# Antibody Fv variants against a Xanthomonas nucleotidyltransferase

The binder covered a mixed surface on a nucleotidyltransferase from Xanthomonas: a helical face with both acidic and basic side chains, the neighbouring strands, and an exposed loop. Every structure and binding outcome here was computed, and none was measured.

Target sequence: MSLEVTSHRSAIRRLVASHGATNPRLVGAGSPNVDASILVDLKPGTSDADMTRLHAELEELLRGRIDLLTPRDVPARQRATLLQGVQVI

Starting Fv: VH: QVQLVQSGAEVKKPGASVKVSCKASGYTDDYRIMHWVRQAPGQGLEWMGRINRSGRVTKYAPRLQDRVTMTRDTSTSTVYMELSSLRSEDTAVYYCARQDDYVPSIDYWGQGTTVTVSS VL: DVVMTQSPLSLPVTLGQPASISCKSSQSLVDSKGYNLLNWFQQRPGQSPRRLIYEASKRASGVPDRFSGSGSGTDFTLKISRVEAEDVGVYYCMQVNHLPHTFGQGTRLEIK

This is the structural model for those sequences.
């Protein structure tokens, strides 16, 4: 099943914004167990439940398995490398 | 048929570590978010933490964050919880629990793994 | 941490009679979309917990319709319309709106 992030950019941005996050980015190399990894920044006050729901809605939109990350979810030693390899959505 | 099959009972001494495994079976693993919850004898449930689909994201209960590590081996469809510096109050049944794909809710629980810490 | 307070902690009930369990949270469980992120679980003697109710009022698949959930914000209730022998066990509410996730102390339902 192909993941069509580029054809859904506007919808992804809208979903991200509506759940208290910003700046969606596609992480270049995915994991074998997900179709894509999307990195977002959290606005202050965004709850864990908001992110859980955003994750589910992104998977429904893209019809695939998504890894939803924030920079703090990445170990500090790997963070700079990860951020260099992203593609802005 | 969904099943979460956990490793067998453990007896440990104080100061040791324990690593409990949880394997999804009976279906193609979809790499669900996995929670760990424990229950001391005669006590209620305590949430320990969770690990996401890729294993990159963990969230731990603050009380345990210095001693708990959760990992995921996607090649074997297995999630692990390791608790270090064991104390007698860590004696409990440890459950893995799978999160629903659509809502923030646990939908299935493993059979539990009894960990006994005694001197 | 969000404190989840259940009452009663012990609930003896006559077979065929209704039962009601209260769960109160120290903070609102309403997410940004308006959902109440409160779950109910049943733990029968010697067994793992099983999901009964999610999002405060939605019955999980395979759960009998005698179980219902209600409430919003900080006050929630689980009701069993007619208690059956198989309903013996401990019932837990769990909030999933805040980290760490937290459970109520449990309500032990027994047949008297």
């Amino acid at each position: 099943m192909s993941l069509e992030v580029t054809s859904h950019r506007s919808a992804i941005r809208r979903l991200v914004a509506s759940h208290g996050a910003t700046n969606p980015r596609l992480v270049g190399a995915g994991s074998p167990n997900v179709d894509a990894s999307i990195l977002v920044d959290l606005k202050p006050g965004t709850s864990d439940a908001d992110m859980t729901r955003l994750h589910a809605e992104l998977e429904e939109l893209l019809r695939g398995r998504i890894d939803l990350l924030t920079p703090r979810d990445v170990p500090a030693r790997q963070r700079a490398t990860l951020l260099q390899g992203v593609q802005v959505i | 048929q969904v099943q979460l099959v956990q490793s067998g009972a453990e007896v440990k001494k104080p100061g040791a570590s324990v690593k409990v495994s949880c394997k999804a079976s009976g279906y193609t693993d979809d790499y669900r978010i996995m929670h760990w919850v424990r229950q001391a004898p005669g006590q209620g449930l305590e949430w320990m933490g969770r690990i996401n689909r890729s294993g990159r994201v963990t969230k731990y209960a603050p009380r345990l964050q210095d001693r708990v590590t959760m990992t995921r081996d996607t090649s074997t469809s297995t999630v692990y919880m390791e608790l270090s510096s064991l104390r007698s109050e860590d004696t409990a049944v440890y459950y893995c629990a799978r999160q629903d794909d659509y809502v923030p809710s646990i939908d299935y629980w493993g059979q539990g793994t009894t960990v006994t810490v005694s001197s | 941490d969000v404190v989840m307070t259940q009452s009663p902690l012990s609930l003896p009930v006559t077979l065929g009679q209704p039962a009601s369990i209260s769960c109160k949270s120290s903070q609102s469980l309403v997410d940004s979309k308006g959902y109440n992120l409160l779950n109910w679980f049943q733990q029968r003697p010697g067994q793992s917990p099983r999901r009964l109710i999610y999002e405060a009022s939605k019955r999980a698949s395979g759960v009998p319709d005698r179980f219902s959930g209600s409430g919003s914000g900080t006050d929630f209730t689980l009701k069993i319309s007619r208690v059956e022998a198989e309903d013996v066990g401990v019932y837990y509410c769990m909030q999933v709106n805040h980290l760490p996730h937290t459970f109520g102390q449990g309500t032990r339902l027994e047949i008297k």

Binder residues carry H: for the heavy chain or L: for the light chain, and residues without a prefix belong to the target. Numbering is sequential along each chain and follows no antibody scheme.

At the start, CDR-H2 lay across the strand residues D67 and L69 and reached the loop at N33, while the light chain met the helix around D48 to R53. Each trial was built on, and compared with, the best design so far, called the template.

## Trial 1

In the presence of L:S32->K and L:H101->D, predicted binding appeared diminished. In CDR-L1, L:S32 had hydrogen-bonded to D50, and in CDR-L3, L:H101 had grazed D48. The variant could not be placed reliably, so its contacts were unknown. Lysine may have been too long for the serine's bonding geometry despite its complementary charge, or the aspartate may have repelled D48. The template was kept.

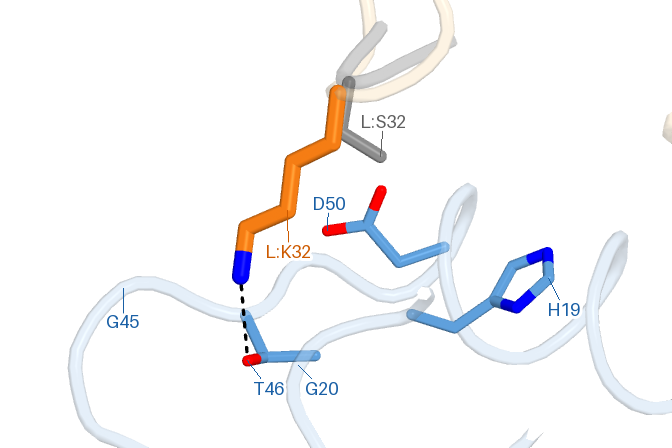
L:S32->K near H19 and D50, with the old side chain gray, the new one orange and target residues blue. Here and below, any dashes link polar atoms that lie close in one sampled model; only those that persist from model to model count as bonds in the text.

## Trial 2

In this model, H:D29->E with H:R56->L left the binder about as good at binding as before. In CDR-H1, position 29 lost its backbone hydrogen bond to R65. In CDR-H2, H:R56 had hydrogen-bonded to S37, formed a salt bridge with D67 and rested on L69. Leucine lay against L69, P75 and L82, and H:S54 gained a backbone hydrogen bond to D67. These gains may have offset the polar losses. Neither replacement was adopted.

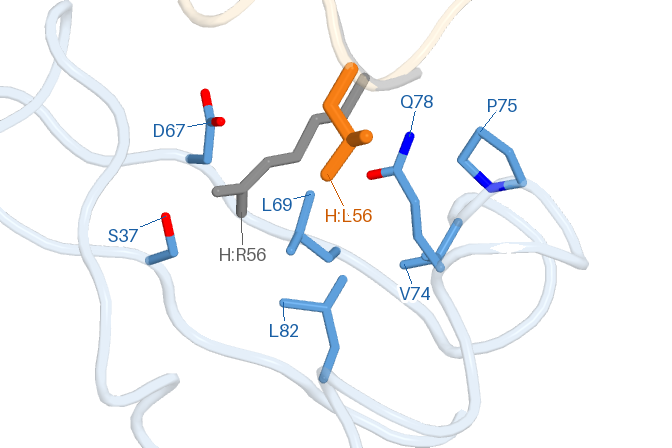
H:R56->L among S37, D67, L69, P75 and L82.

## Trial 3

Our calculations indicated that H:R53->L with H:R56->Y strongly disfavored complex formation. H:R53 had made a salt bridge with E59 and a backbone hydrogen bond to N33, and lay against V34 and H55. No dependable arrangement emerged for the variant. Removing both arginines probably left E59 and D67 poorly complemented, although the tyrosine's bulk could also have interfered. The template stood.

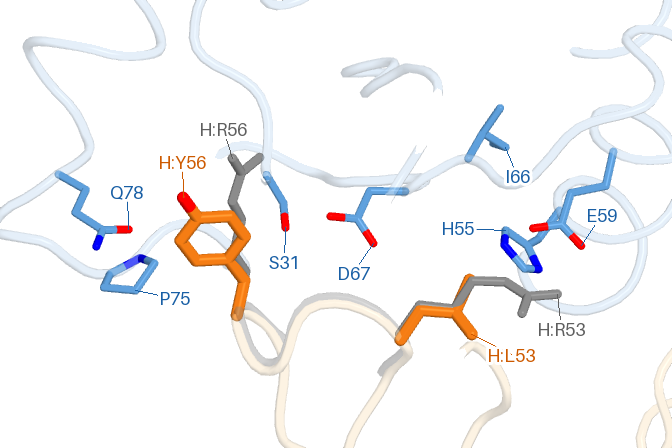
H:R53->L and H:R56->Y near H55, E59, D67 and P75.

## Trial 4

In the presence of L:E55->W, modelled binding appeared essentially unaffected. The CDR-L2 glutamate had formed a salt bridge with the target's R53, which tryptophan only brushed. That bridge seemed dispensable, perhaps because L:D31 also paired with R53. The template retained glutamate.

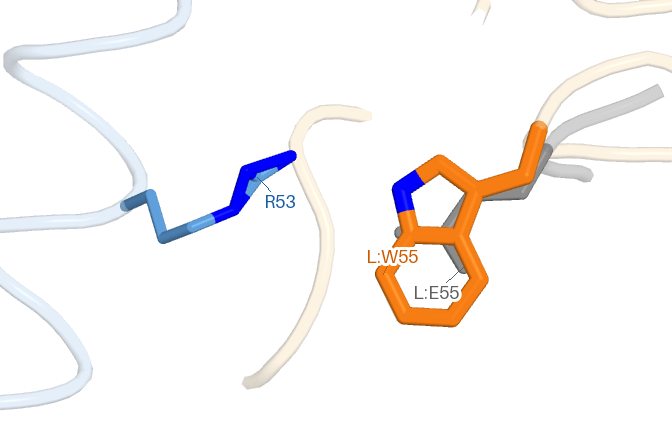
L:E55->W beside the target's R53.

## Trial 5

In this model, H:Y31->G with H:Y102->K left the binder better at binding the target. H:Y31 had leaned on N33, and H:Y102 in CDR-H3 had just reached A56. Neither new residue held a persistent target contact, so the contacts did not explain the gain. Both replacements entered the template.

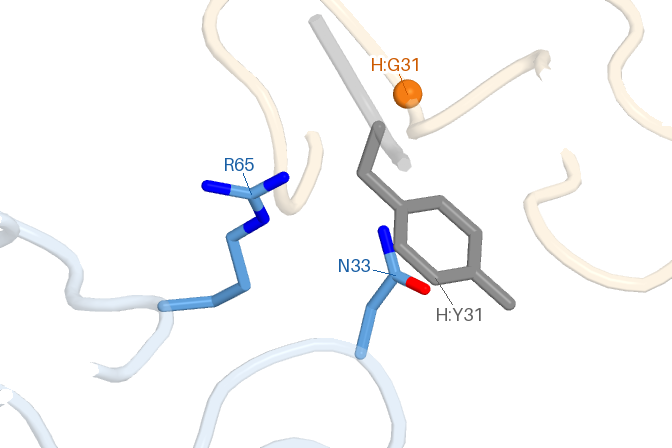
H:Y31->G near N33 and R65.

## Trial 6

Our calculations indicated that H:R50->G with H:P104->A disfavored complex formation. Glycine removed the CDR-H2 salt bridge to D48, whereas alanine kept the CDR-H3 proline's contact with T52. L:K33 also left the target's R53. The missing charge pair was a plausible cause, though both replacements could have loosened the backbone. They were dropped.

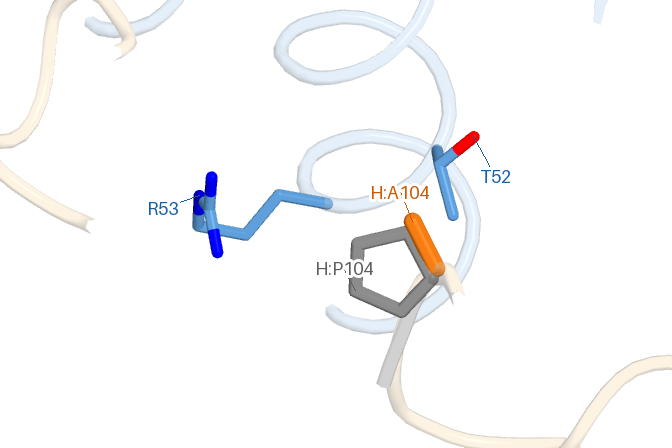
H:P104->A beside the target's T52 and R53.

## Trial 7

With H:S54->N present, predicted binding appeared diminished. Asparagine preserved the CDR-H2 serine's hydrogen bond to D67 and added another to S31, but neighbouring H:R53 lost its backbone bond to N33 and its packing against R65. The larger side chain seemingly gained a bond at the price of disturbing its neighbour. Serine stayed.

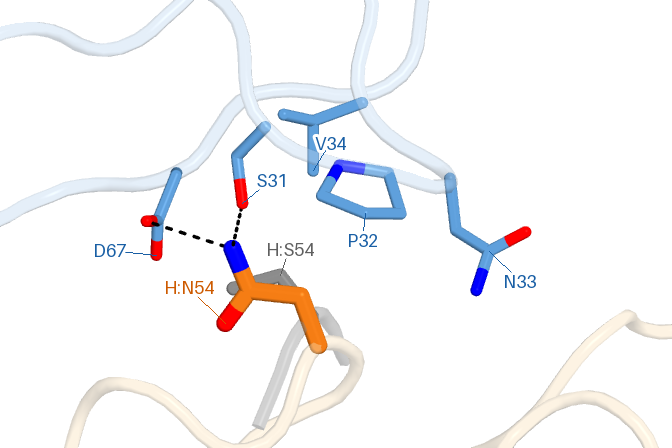
H:S54->N among S31, N33, V34 and D67.

## Trial 8

In this model, H:S54->H with L:L99->G left the binder worse at binding. Histidine bonded to E59 and lay against R65, giving up the bond to D67. H:N52 also lost its hydrogen bond to D67, and H:R53 its backbone bond to N33. In CDR-L3, glycine removed the leucine's contact with D48. Either disruption could have mattered, and neither replacement was kept.

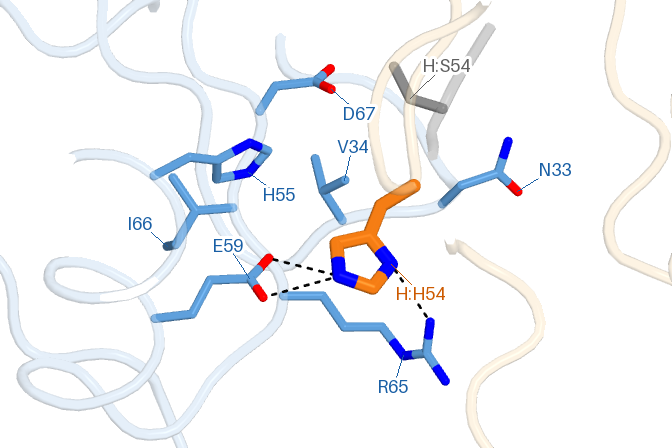
H:S54->H near E59, R65 and D67.

## Trial 9

Our calculations indicated that H:R53->D with H:S54->L disfavored complex formation. Where arginine had paired with E59, aspartate put a negative charge near both E59 and D67. Leucine settled against V34 and D67 but could not supply the serine's hydrogen bond. Repulsion and the loss of a polar partner probably both suited this acidic patch poorly. The template was unchanged.

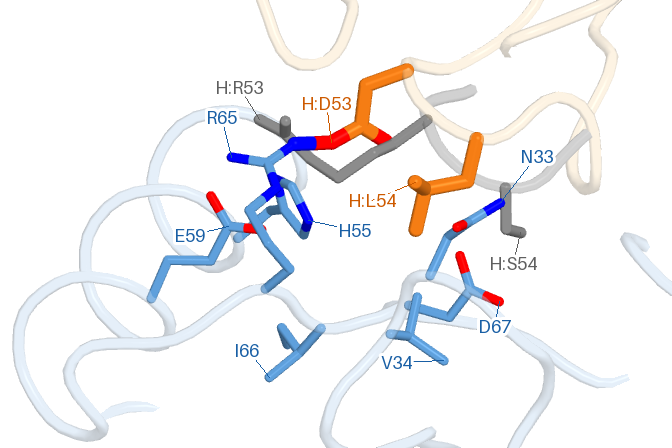
H:R53->D and H:S54->L near V34, E59 and D67.

## Trial 10

In the presence of L:V96->T, computed binding appeared about the same. This CDR-L3 position only skimmed D48 and A49 with either residue. Threonine resembles valine in shape, and its hydroxyl found no bonding partner on the target. Valine was retained.

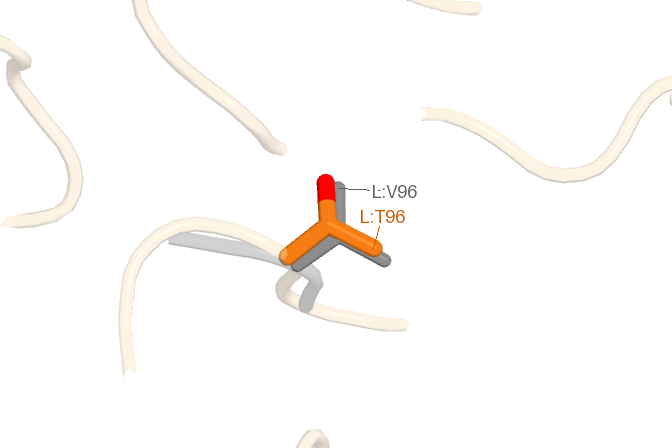
L:V96->T, with no target residue close enough to be drawn.

## Trial 11

In this model, L:N97->V with L:H98->Q made the binder better at binding. L:N97 had hydrogen-bonded to S47, whereas valine bonded backbone to backbone with D48 and A49. Glutamine lightly touched S47 and D48, where histidine had made no lasting contact. L:H101 gained a hydrogen bond to D48, and H:T28 a backbone bond to R65. The pair may have seated CDR-L3 better against the start of the helix. Both were carried forward.

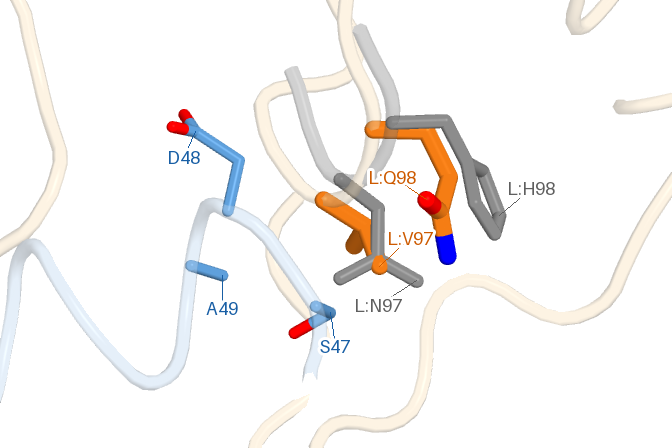
L:N97->V and L:H98->Q beside S47, D48 and A49.

## Trial 12

Our calculations indicated that H:R50->Y with H:V57->D strongly disfavored complex formation. H:R50 had paired with D48, and H:V57 had rested against D73. The variant's placement was too uncertain to assign contacts. Removing a positive charge and adding a negative one probably set CDR-H2 at odds with these acidic residues. The template stood.

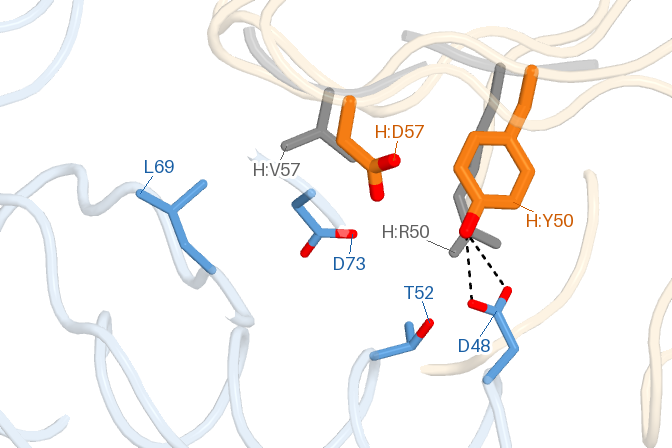
H:R50->Y and H:V57->D near D48, T52, L69 and D73.

## Trial 13

In the presence of H:K102->R and L:Q98->H, predicted binding appeared diminished. Arginine grazed A56, as lysine did in the current template. The restored histidine lost glutamine's light contact with S47 and D48, and H:T28 lost its backbone bond to R65. These small shifts did not reveal which replacement was responsible. Both were set aside.

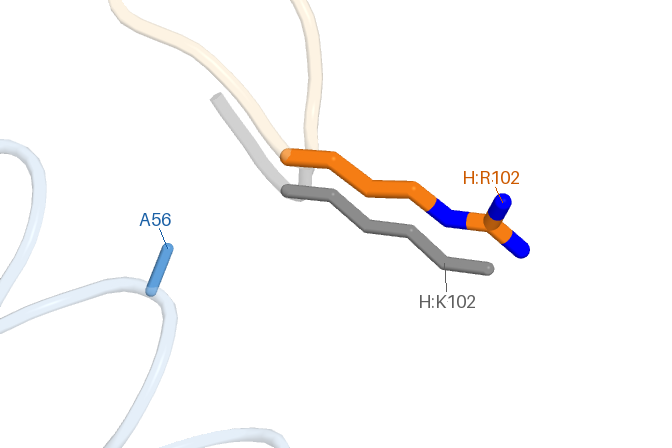
H:K102->R beside A56.

## Trial 14

In this model, H:S54->T with H:V57->T left the binder far worse at binding. H:T54 still hydrogen-bonded to D67 and now pressed against it and V34, while H:T57 kept the contact with D73. R65 lost its bonds to H:T28 and H:D29 and paired with H:D101. Branching at position 54 may have shifted the heavy chain loops, but the local contacts hardly explained so large a loss. Neither replacement was kept.

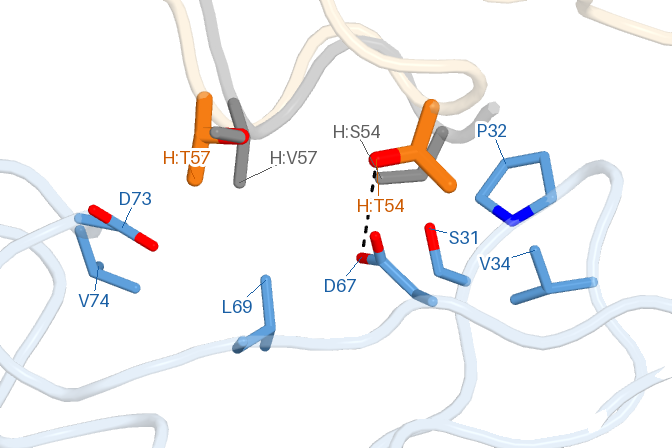
H:S54->T and H:V57->T near V34, D67 and D73.

## Trial 15

Our calculations indicated that L:V96->M was roughly neutral toward complex formation. Despite its length, methionine made only glancing contact with D48 and A49, as valine had. Packing against A49 passed from L:L37 to H:P104 and L:V97 without evident benefit. Valine again stayed.

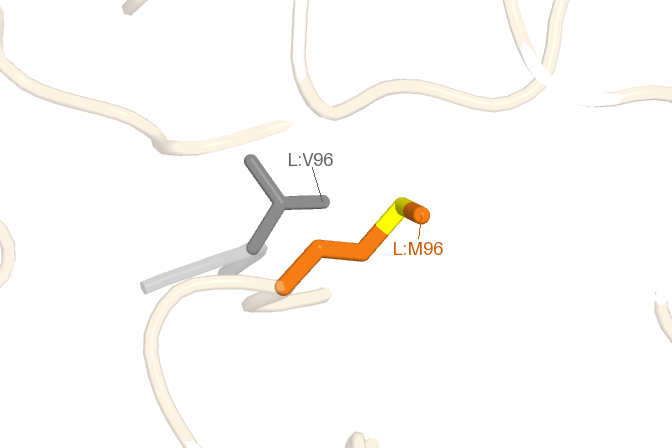
L:V96->M, with no target residue near enough to show.

## Trial 16

With L:L37->N present, predicted binding appeared enhanced. Asparagine kept the CDR-L1 leucine's contact with A49 and added a hydrogen bond to the target's R53, while H:P104 also came against A49. An amide of similar size probably suited a spot beside a charged arginine better than a hydrocarbon did. The replacement joined the template.

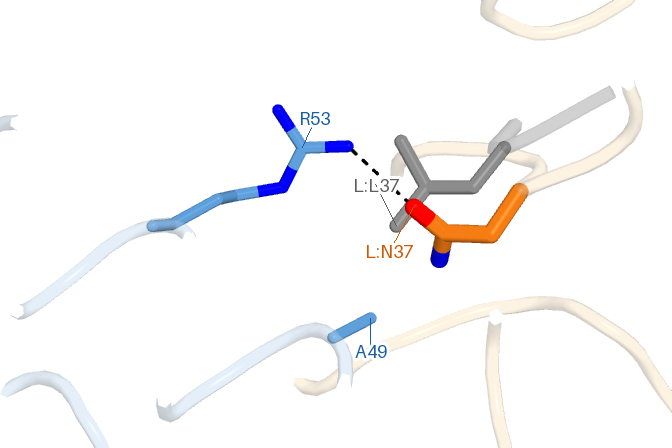
L:L37->N beside the target's A49 and R53.

## Trial 17

In this model, L:N37->L with L:L99->F left the binder far worse at binding. Leucine gave up the hydrogen bond to the target's R53, while phenylalanine still lay against D48. H:R56 gained bonds to G30 and D67, but H:D29 lost its salt bridge with R65 and H:P104 its contact with R53. The reversal undid the previous gain, and the size of the drop suggested a further cost from the aromatic ring. The template was kept.

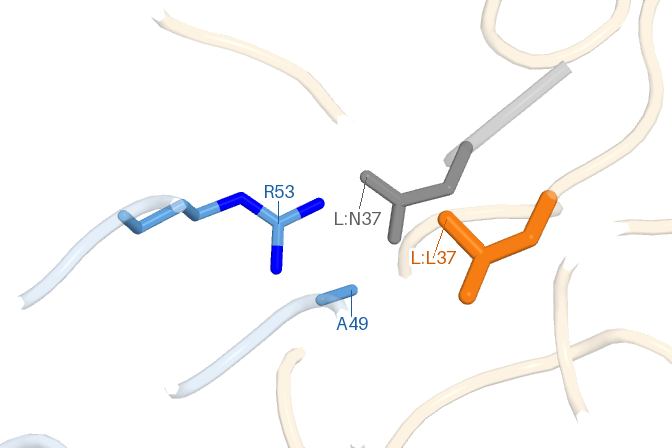
L:N37->L beside the target's A49 and R53.

## The best design

The template from trial 16 was the best overall, with predicted binding far better than the start and a confidently modelled interface. It carried H:Y31->G, H:Y102->K, L:L37->N, L:N97->V and L:H98->Q.

Final Fv: VH: QVQLVQSGAEVKKPGASVKVSCKASGYTDDGRIMHWVRQAPGQGLEWMGRINRSGRVTKYAPRLQDRVTMTRDTSTSTVYMELSSLRSEDTAVYYCARQDDKVPSIDYWGQGTTVTVSS VL: DVVMTQSPLSLPVTLGQPASISCKSSQSLVDSKGYNNLNWFQQRPGQSPRRLIYEASKRASGVPDRFSGSGSGTDFTLKISRVEAEDVGVYYCMQVVQLPHTFGQGTRLEIK

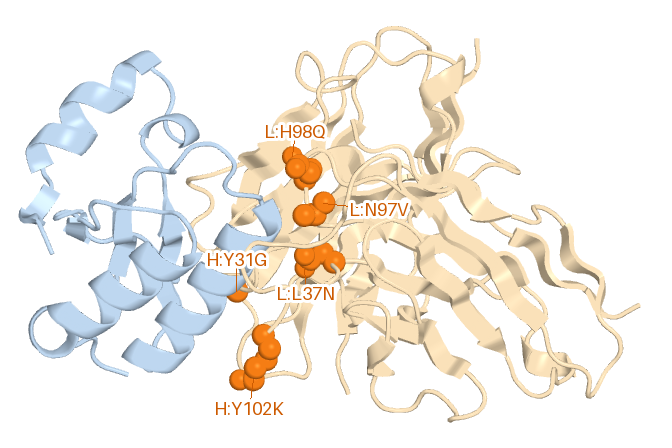
The whole final complex, with the target pale blue, the binder pale orange and side chains that differ from the start as orange spheres.

## What this target wants from a binder

The predictions favored a positively charged CDR-H2 facing the target's acidic residues, with H:R50 at D48, H:R53 at E59 and the unvaried H:K59 at D73. Every variant lacking H:R50 or H:R53 fared worse, although each carried a second replacement. Small polar residues served D67 through H:N52 and H:S54. All variants with a larger residue at H:54 lost ground, with only asparagine tested alone. Nearby, H:D29 and H:D30 complemented R65.

On the helix, the predictions favored polar partners for the target's R53, namely L:D31, L:E55 and L:N37, the last being the only gain traced to a single replacement. L:Y35 and H:P104 supplied packing, and L:S32 bonded to D50. CDR-L3 held the start of the helix through the L:V97 backbone, L:L99 and L:H101. L:V97 with L:Q98 was supported as a pair, as was H:G31 with H:K102.

There was latitude at L:96 and L:55, and leucine was tolerated at H:56 alongside H:E29. The predictions argued against acidic replacements facing D48, E59, D67 or D73, against added bulk at H:54 and, from paired trials only, against glycine or phenylalanine in place of L:L99.